The target is an HdeA/HdeB family protein from Rhodobacterales, possibly a single domain of it: MTRIALALLLLATPALAQETKEASCGYQAQVIRAIQEARMDRVKLRDVMKVIVASNPPWPANYSKAIPTYAPWVYDQKMRDLRKTDLGTSFEQQCLEQWELIQEQQKQLGN

The starting binder is a 116-residue nanobody: QVQLQESGGGLVQAGGSLRLSCAASGNILSIIFMGWYRQAPGKEREFVAGILMSSPSYADSVKGRFTISRDNAKNTVYLQMNSLKPEDTAVYYCAAFSFPDLEWYWGQGTQVTVSS

Structure prediction before any mutation:
């Protein structure tokens, strides 16, 4: 008497990766913090992308494309403000709030 | 996909003012930055002013003379240009940076000419 146990191998296909606004704003905040740290370390604006990418940052690699957008803004801050303020936290909060406003506007346009 | 439409360029005498507008449409949920770049003949395109979320930044050459603002409900940015100089003569491009696709979108440009 041979019992063949058919083990059903459930191959879970990976769900399509879909970043929530919380994940997206969180990764963007990490990028902002890295730029802020680089500026406080006196890395020149023209070098900041290279320095950050070389540090093997913890965010998905595509987020590094945002560094040229964020870096001029961080470098325009006064050094004393950078020592007192976590720009990443401020950015994350604004990112979440703006995401909701844009979704509301898109709903109106998409009627 | 994001579309940008600029308006408000023209001819103005030195010391005068202009206000540029740029309206965004399409997948505007993804836009995290809107701003202005300019290109004078024979020069590279350069940053003028931008808003990352609600935080404005300015090139040194325009600080104190130009003001950027955004109406988030209309997905429109404005550039108020005061005390214009002949050196401000350029084609002004609206730009947006989107996330998560990490793409730049550009308007067609609007000519600003400042005469002596």
């Amino acid at each position: 008497m041979t019992r063949i146990a058919l083990a059903l191998l459930l191959l879970a296909t990976p769900a399509l990766a879909q970043e929530t606004k919380e994940a997206s704003c969180g990764y963007q905040a990490q990028v902002i913090r890295a730029i802020q740290e680089a500026r406080m370390d006196r890395v020149k604006l023209r070098d900041v992308m290279k320095v950050i990418v070389a540090s093997n940052p913890p965010w998905p690699a595509n987020y590094s494309k945002a560094i040229p957008t964020y870096a001029p803004w961080v470098y325009d801050q006064k050094m004393r403000d950078l020592r007192k303020t976590d720009l990443g936290t401020s950015f994350e909060q604004q990112c979440l709030e703006q995401w909701e406003l844009i979704q509301e506007q898109q709903k109106q346009l998409g009627n | 996909q994001v579309q940008l439409q600029e308006s408000g360029g023209g001819l103005v005498q030195a010391g005068g003012s202009l206000r540029l507008s740029c309206a965004a449409s399409g997948n505007i949920l993804s836009i995290i930055f809107m701003g202005w770049y300019r290109q004078a003949p024979g020069k590279e395109r350069e940053f003028v002013a931008g808003i990352l979320m609600s935080s404005p930044s300015y090139a040194d050459s325009v600080k104190g003379r130009f003001t950027i603002s955004r109406d988030n409900a209309k997905n429109t940015v404005y550039l108020q240009m005061n005390s214009l100089k002949p050196e401000d003569t350029a084609v002004y491009y609206c730009a947006a940076f989107s996330f998560p696709d990490l793409e730049w979108y550009w308007g067609q440009g609007t000519q600003v000419t400042v005469s002596s």

The site is helical, with aromatic target residues such as Y63, Y70, W73 and F91 among polar ones such as Q28, K65, T69 and D76. All three of the nanobody's CDR loops reach it, and framework K63 forms a salt bridge with target D76. Numbering is sequential along each chain, with no antibody scheme applied.

Every structure and binding effect here is computed, not measured. Each step makes substitutions in the best binder so far, the reference, and is compared with it.

We begin with F97W+P100V in CDR3. F97 lies against target K65, A66 and T69, while P100 has no stable partner. Once the pair is introduced, the predicted interaction strengthens greatly, and this becomes the reference. W97 keeps the old contacts and adds packing and a hydrogen bond to target Y70, while V100 meets target W99. The binder also shifts, and its F99 gains a backbone hydrogen bond to Q28. A larger ring and a new hydrophobic contact plausibly both help, but their shares cannot be separated.

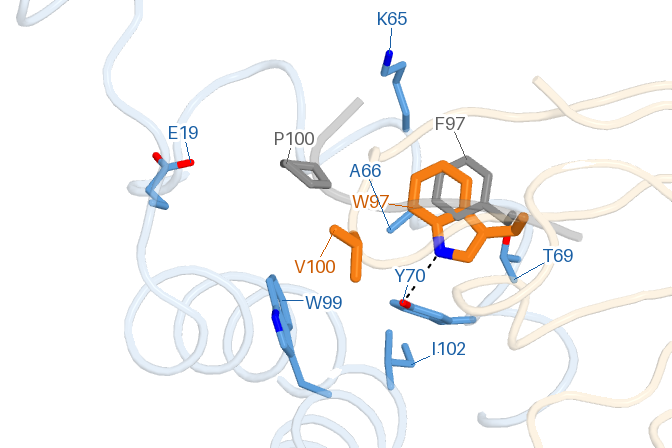
F97W+P100V near target K65, T69, Y70 and W99, with old side chains gray, new ones orange and target residues blue. Throughout, dashed lines are the polar contacts of just the one model drawn; the text follows the consensus of the predictions, so the two can differ.

Next is S98D, at a CDR3 serine with no lasting target contact. Predicted affinity improves, and D98 is carried forward. The aspartate has no steady partner either, so contacts do not explain the gain.

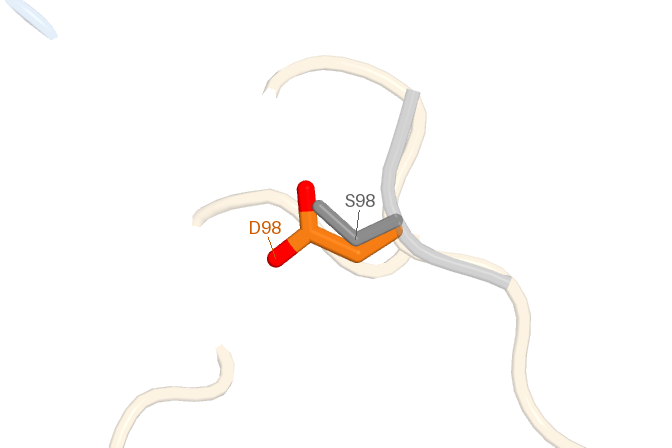
S98D, with no target residue close enough to draw.

D101T changes another CDR3 residue that makes no regular contact. The variant is predicted to bind about as tightly as the reference, which stands. T101 also stays clear of the target, so the charge here seems dispensable.

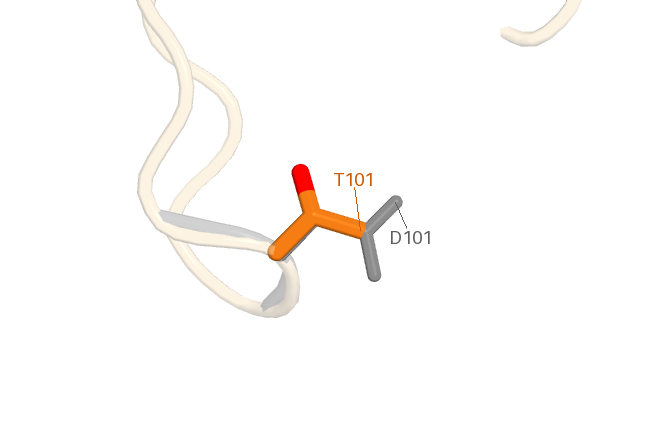
D101T, with no target residue in drawing range.

Now take L29G+F33G+L102M. In CDR1, L29 grazes the target around I102 and Q105, and F33 rests on T69. In CDR3, L102 packs against target N62 and Y63, and its backbone hydrogen-bonds to K65. The takeaway is that predicted binding deteriorates, so the set is dropped. G33 loses T69, M102 trades N62 and the hydrogen bond for Q28, and binder I32 leaves Y70. Glycines remove packing surface and may loosen CDR1, though the methionine could also be responsible.

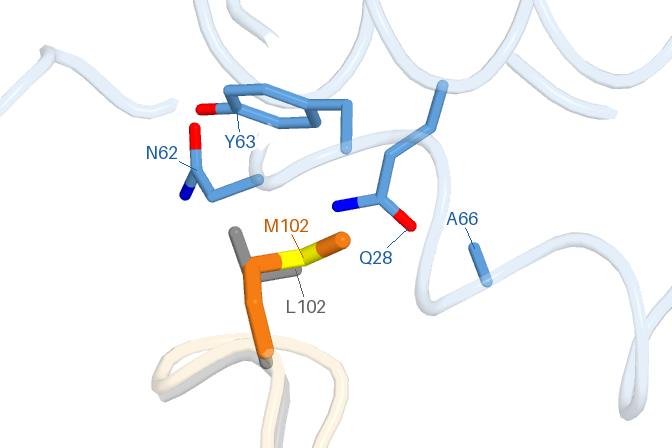
L102M beside target Q28, N62, Y63 and A66.

F33L+F99V again alters the ring on target T69, along with F99, which contacts target C95, Q98, W99 and I102 and bonds to Q28 through its backbone. This variant is expected to bind far less strongly than the reference and is discarded. V99 keeps the hydrogen bond but loses the packing, L33 only skims T69 and Y70, and the binder shifts. Valine is probably too short to fill the space the phenyl ring occupied.

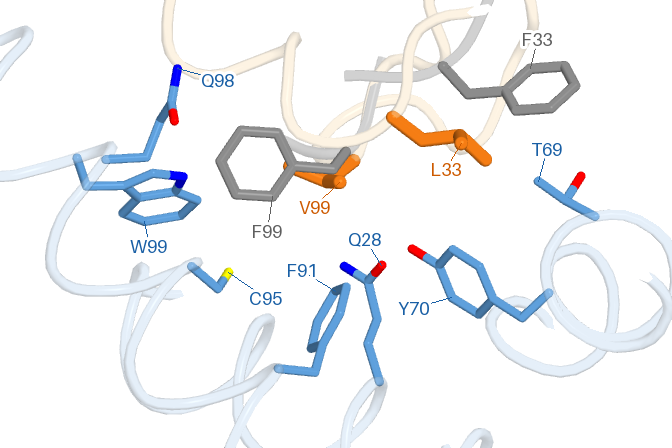
F33L+F99V with target T69, Y70, C95, Q98 and W99.

L52A+S57L moves to CDR2, where L52 sits against target Y70 and W73, and S57 against P72 and D76. With these substitutions, the modelled interaction weakens sharply, and neither is kept. A52 loses both aromatic partners, while L57 leaves its own for W73. Lost hydrophobic burial at 52 is a likely cost, and extra bulk at 57 may add to it.

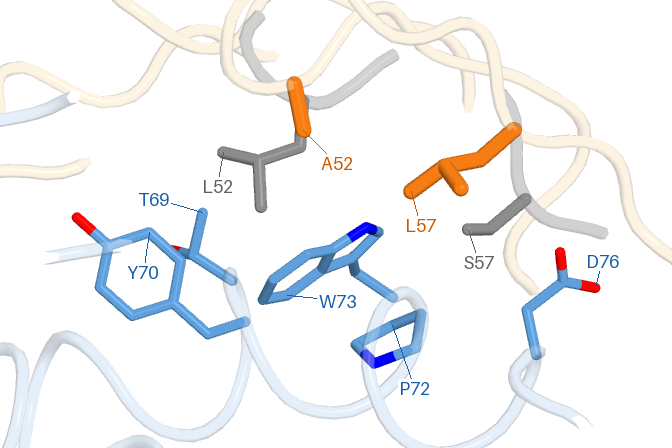
L52A+S57L among target Y70, P72, W73 and D76.

Y58F removes the hydroxyl from a CDR2 residue that only brushes target D76. Computed affinity is essentially unchanged, and the reference keeps Y58. F58 makes the same glancing contact, suggesting that the hydroxyl contributes little.

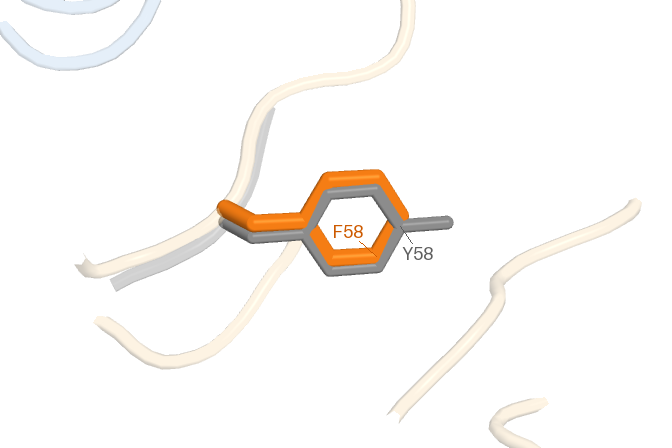
Y58F, with no target residue near enough to show.

F33E+E103D changes the ring on target T69 and the CDR3 glutamate that forms a salt bridge with target K65. The variant is predicted to bind about as tightly as the reference and is not adopted. E33 still packs on T69, presumably through its methylene groups, but the shorter D103 hardly reaches K65. Elsewhere, binder I32 gains F91 and the Y58 backbone bonds to D76, while other contacts lapse. Gains and losses may cancel, and position 33 apparently need not be aromatic.

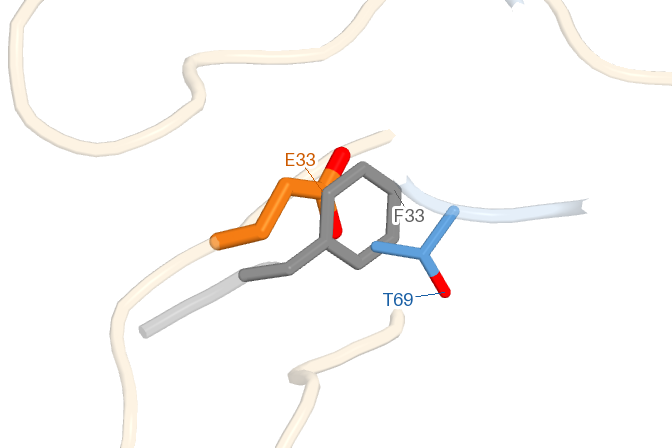
F33E next to target T69.

L102P isolates the leucine that packs on target N62 and Y63 and makes a backbone hydrogen bond to K65. Here predicted binding deteriorates, so leucine stays. P102 retains only Y63, and binder W97 loses its packing on Y70. Proline has no backbone NH to donate and restricts the loop's shape, either of which could explain the decline.

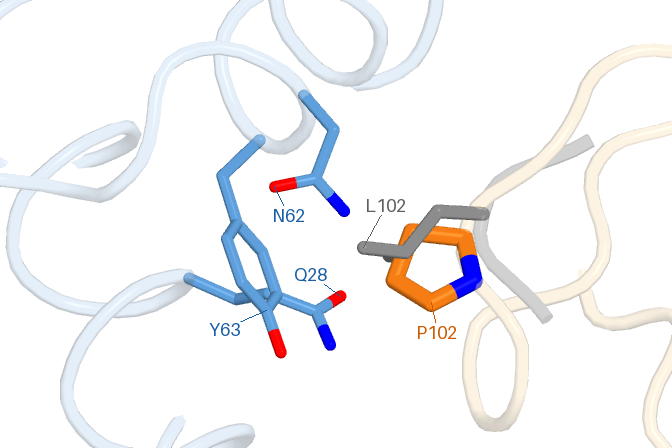
L102P with target Q28, N62 and Y63.

L102E gives the same position, with those same partners, a negative charge. This variant is expected to bind much less strongly than the reference and is rejected. E102 hydrogen-bonds to target N62 and Y63, but loses the K65 bond and lies near target E19. Charge repulsion and the cost of stripping water from a carboxylate probably outweigh the new bonds. Notice that methionine, proline and glutamate all lose both the N62 packing and the K65 bond.

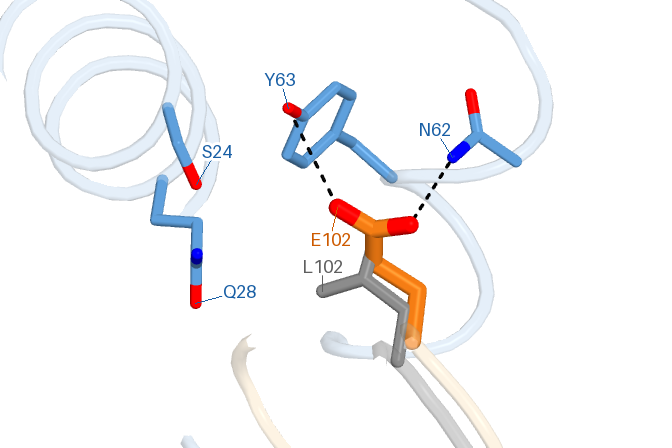
L102E with target S24, Q28, N62 and Y63.

F33E+M53F+W104D spans all three loops. F33 rests on target T69 and M53 on Q94, while W104 covers P68 and T69 and hydrogen-bonds to the K65 backbone. Once these are introduced, the predicted interaction strengthens, giving a new reference. E33 holds T69, F53 adds F91 to Q94, and D104 makes only a faint contact with T69. Binder I32 and Y58 gain contacts as they did with F33E+E103D, and the L29 backbone bonds to target Q98. Aromatic packing between F53 and F91 is an attractive explanation, but no variant isolates it.

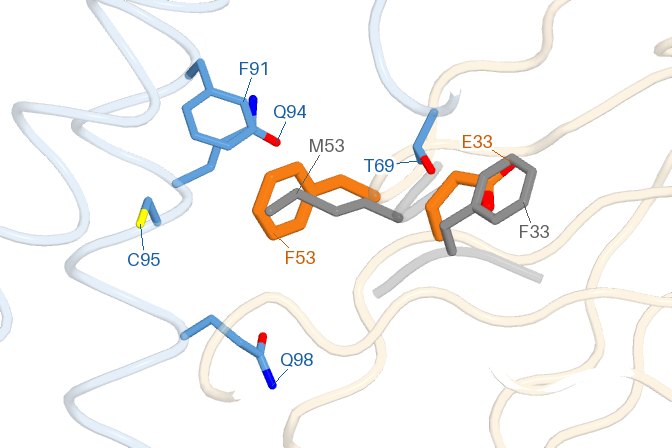
F33E+M53F near target T69, F91, Q94 and Q98.

D101T+E103D combines changes at the contact-free D101 and at E103, the salt-bridge partner of target K65. Predicted affinity is about the same, so the reference remains. T101 still has no partner, and this time D103 keeps the salt bridge. Either acid seems acceptable at 103.

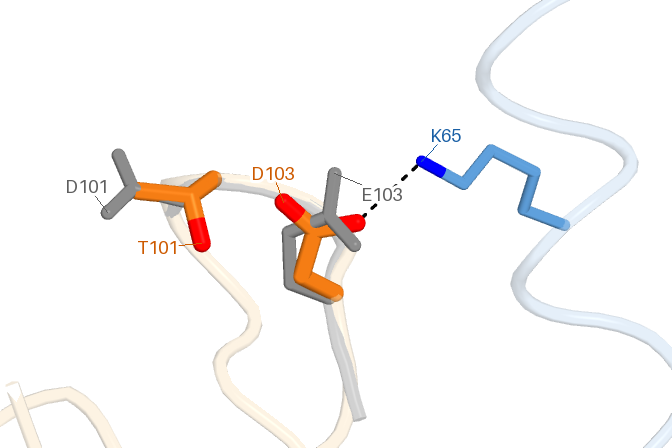
D101T+E103D beside target K65.

Consider S55T+S57T+D104W. In CDR2, S55 packs against and hydrogen-bonds to target W73, and S57 touches D76; D104 grazes T69. The variant is predicted to bind less tightly than the reference and is set aside. T55 loses the hydrogen bond, and binder Y58 loses its bond to D76, although T57 adds P72 and W104 returns to P68 and T69. Branched threonines may disturb CDR2, or tryptophan may suit this design less well. Added contacts need not mean a better prediction.

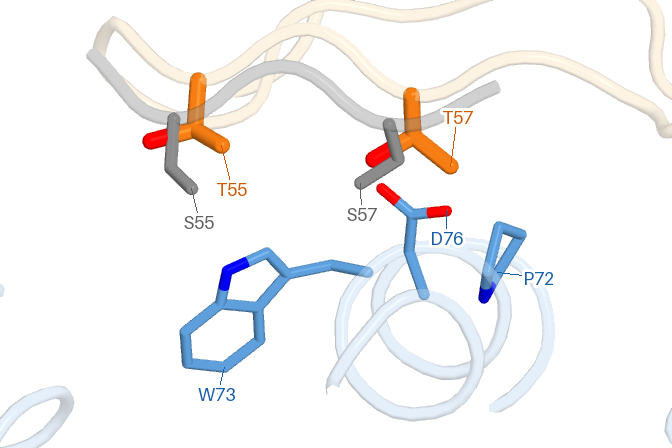
S55T+S57T with target P72, W73 and D76.

F53W enlarges the ring lying on target F91 and Q94. Modelled binding holds steady, and F53 is retained. W53 keeps both partners and reaches C95, so there appears to be room for a larger ring but no clear reward.

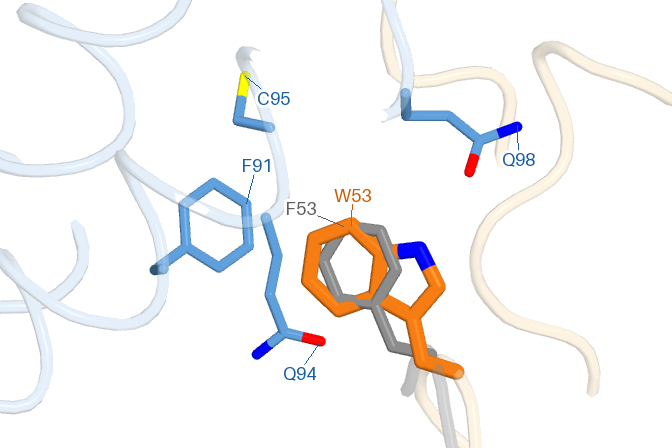
F53W against target F91, Q94, C95 and Q98.

In L29F+S55R+V100I, L29 contacts target I102 and Q105 and bonds to Q98 through its backbone, S55 bonds to W73, and V100 touches W99. The variant is expected to bind about as strongly as the reference, which is kept. F29 retains only Q105, R55 still lies on W73 but hydrogen-bonds to Q94 instead, and I100 adds I102. These exchanges may balance, and they suggest that the serine's bond to W73 is replaceable.

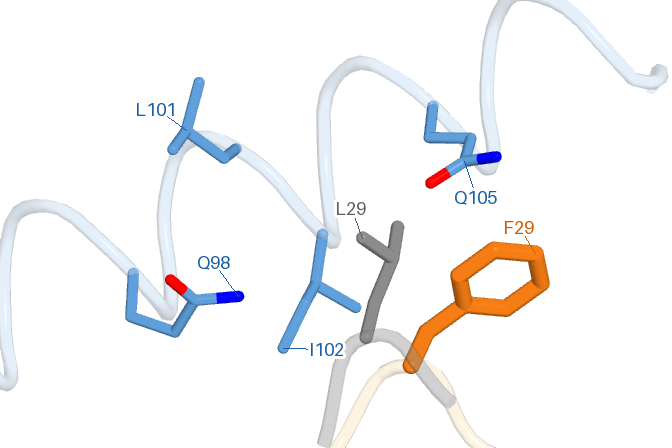
L29F near target Q98, L101, I102 and Q105.

I32L+S57L+F99V alters I32, which packs on target Y70 and F91; S57, which touches D76; and F99, which bonds to Q28 and contacts C95, Q98, W99 and I102. With these in place, the computed interaction weakens greatly, and the set is dropped. L32 moves to C95 and Q98, L57 spreads across P72, W73 and D76, and V99 touches only Q28 and W99, without the hydrogen bond. Lost packing at 32 and 99 is a plausible cause. F99V and S57L each recur in a large predicted loss, although neither is tested alone.

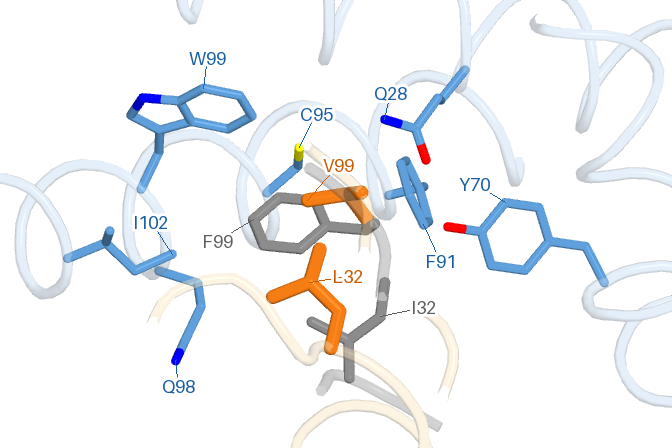
I32L+F99V among target Q28, Y70, F91, C95 and W99.

The best design overall carries F33E+M53F+F97W+S98D+P100V+W104D and is predicted to bind far better than the start, with a confidently modelled interface: QVQLQESGGGLVQAGGSLRLSCAASGNILSIIEMGWYRQAPGKEREFVAGILFSSPSYADSVKGRFTISRDNAKNTVYLQMNSLKPEDTAVYYCAAWDFVDLEDYWGQGTQVTVSS

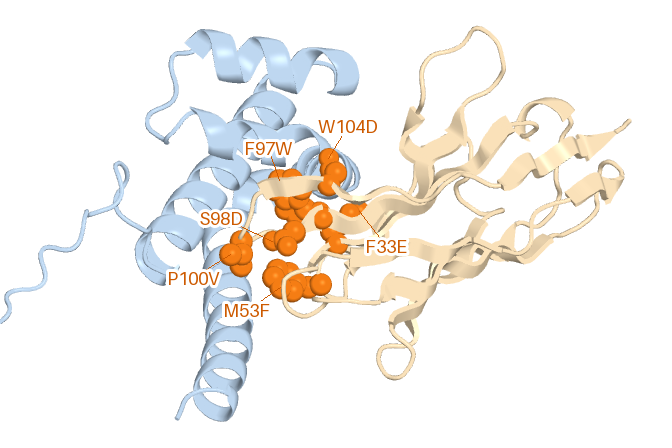
The final complex, with the target pale blue, the binder pale orange and substituted side chains as orange spheres.

The predictions favor hydrophobic side chains fitted to the target's aromatic patches. In CDR3, that means tryptophan at 97 against T69 and Y70, phenylalanine at 99 against C95, Q98, W99 and I102, valine or isoleucine at 100 on W99, and leucine at 102 on N62 and Y63. In the other loops, they favor I32 on Y70 and F91, L52 on Y70 and W73, and a phenylalanine or tryptophan at 53 on F91. Of these positions, only 102 is shown by single substitutions to be sensitive.

Around this core, the predictions favor aspartate at 98, for reasons the contacts leave open, and the favored design pairs an acid at 103 with target K65 and binder K63 with target D76. Positions 58 and 101 tolerate the changes tried, and 33 accepts glutamate. The clearest things to avoid are proline or glutamate at 102. Shrinking 52 or 99, enlarging S57 and putting glycines into CDR1 also accompany weaker predicted binding, though only in combination with other substitutions.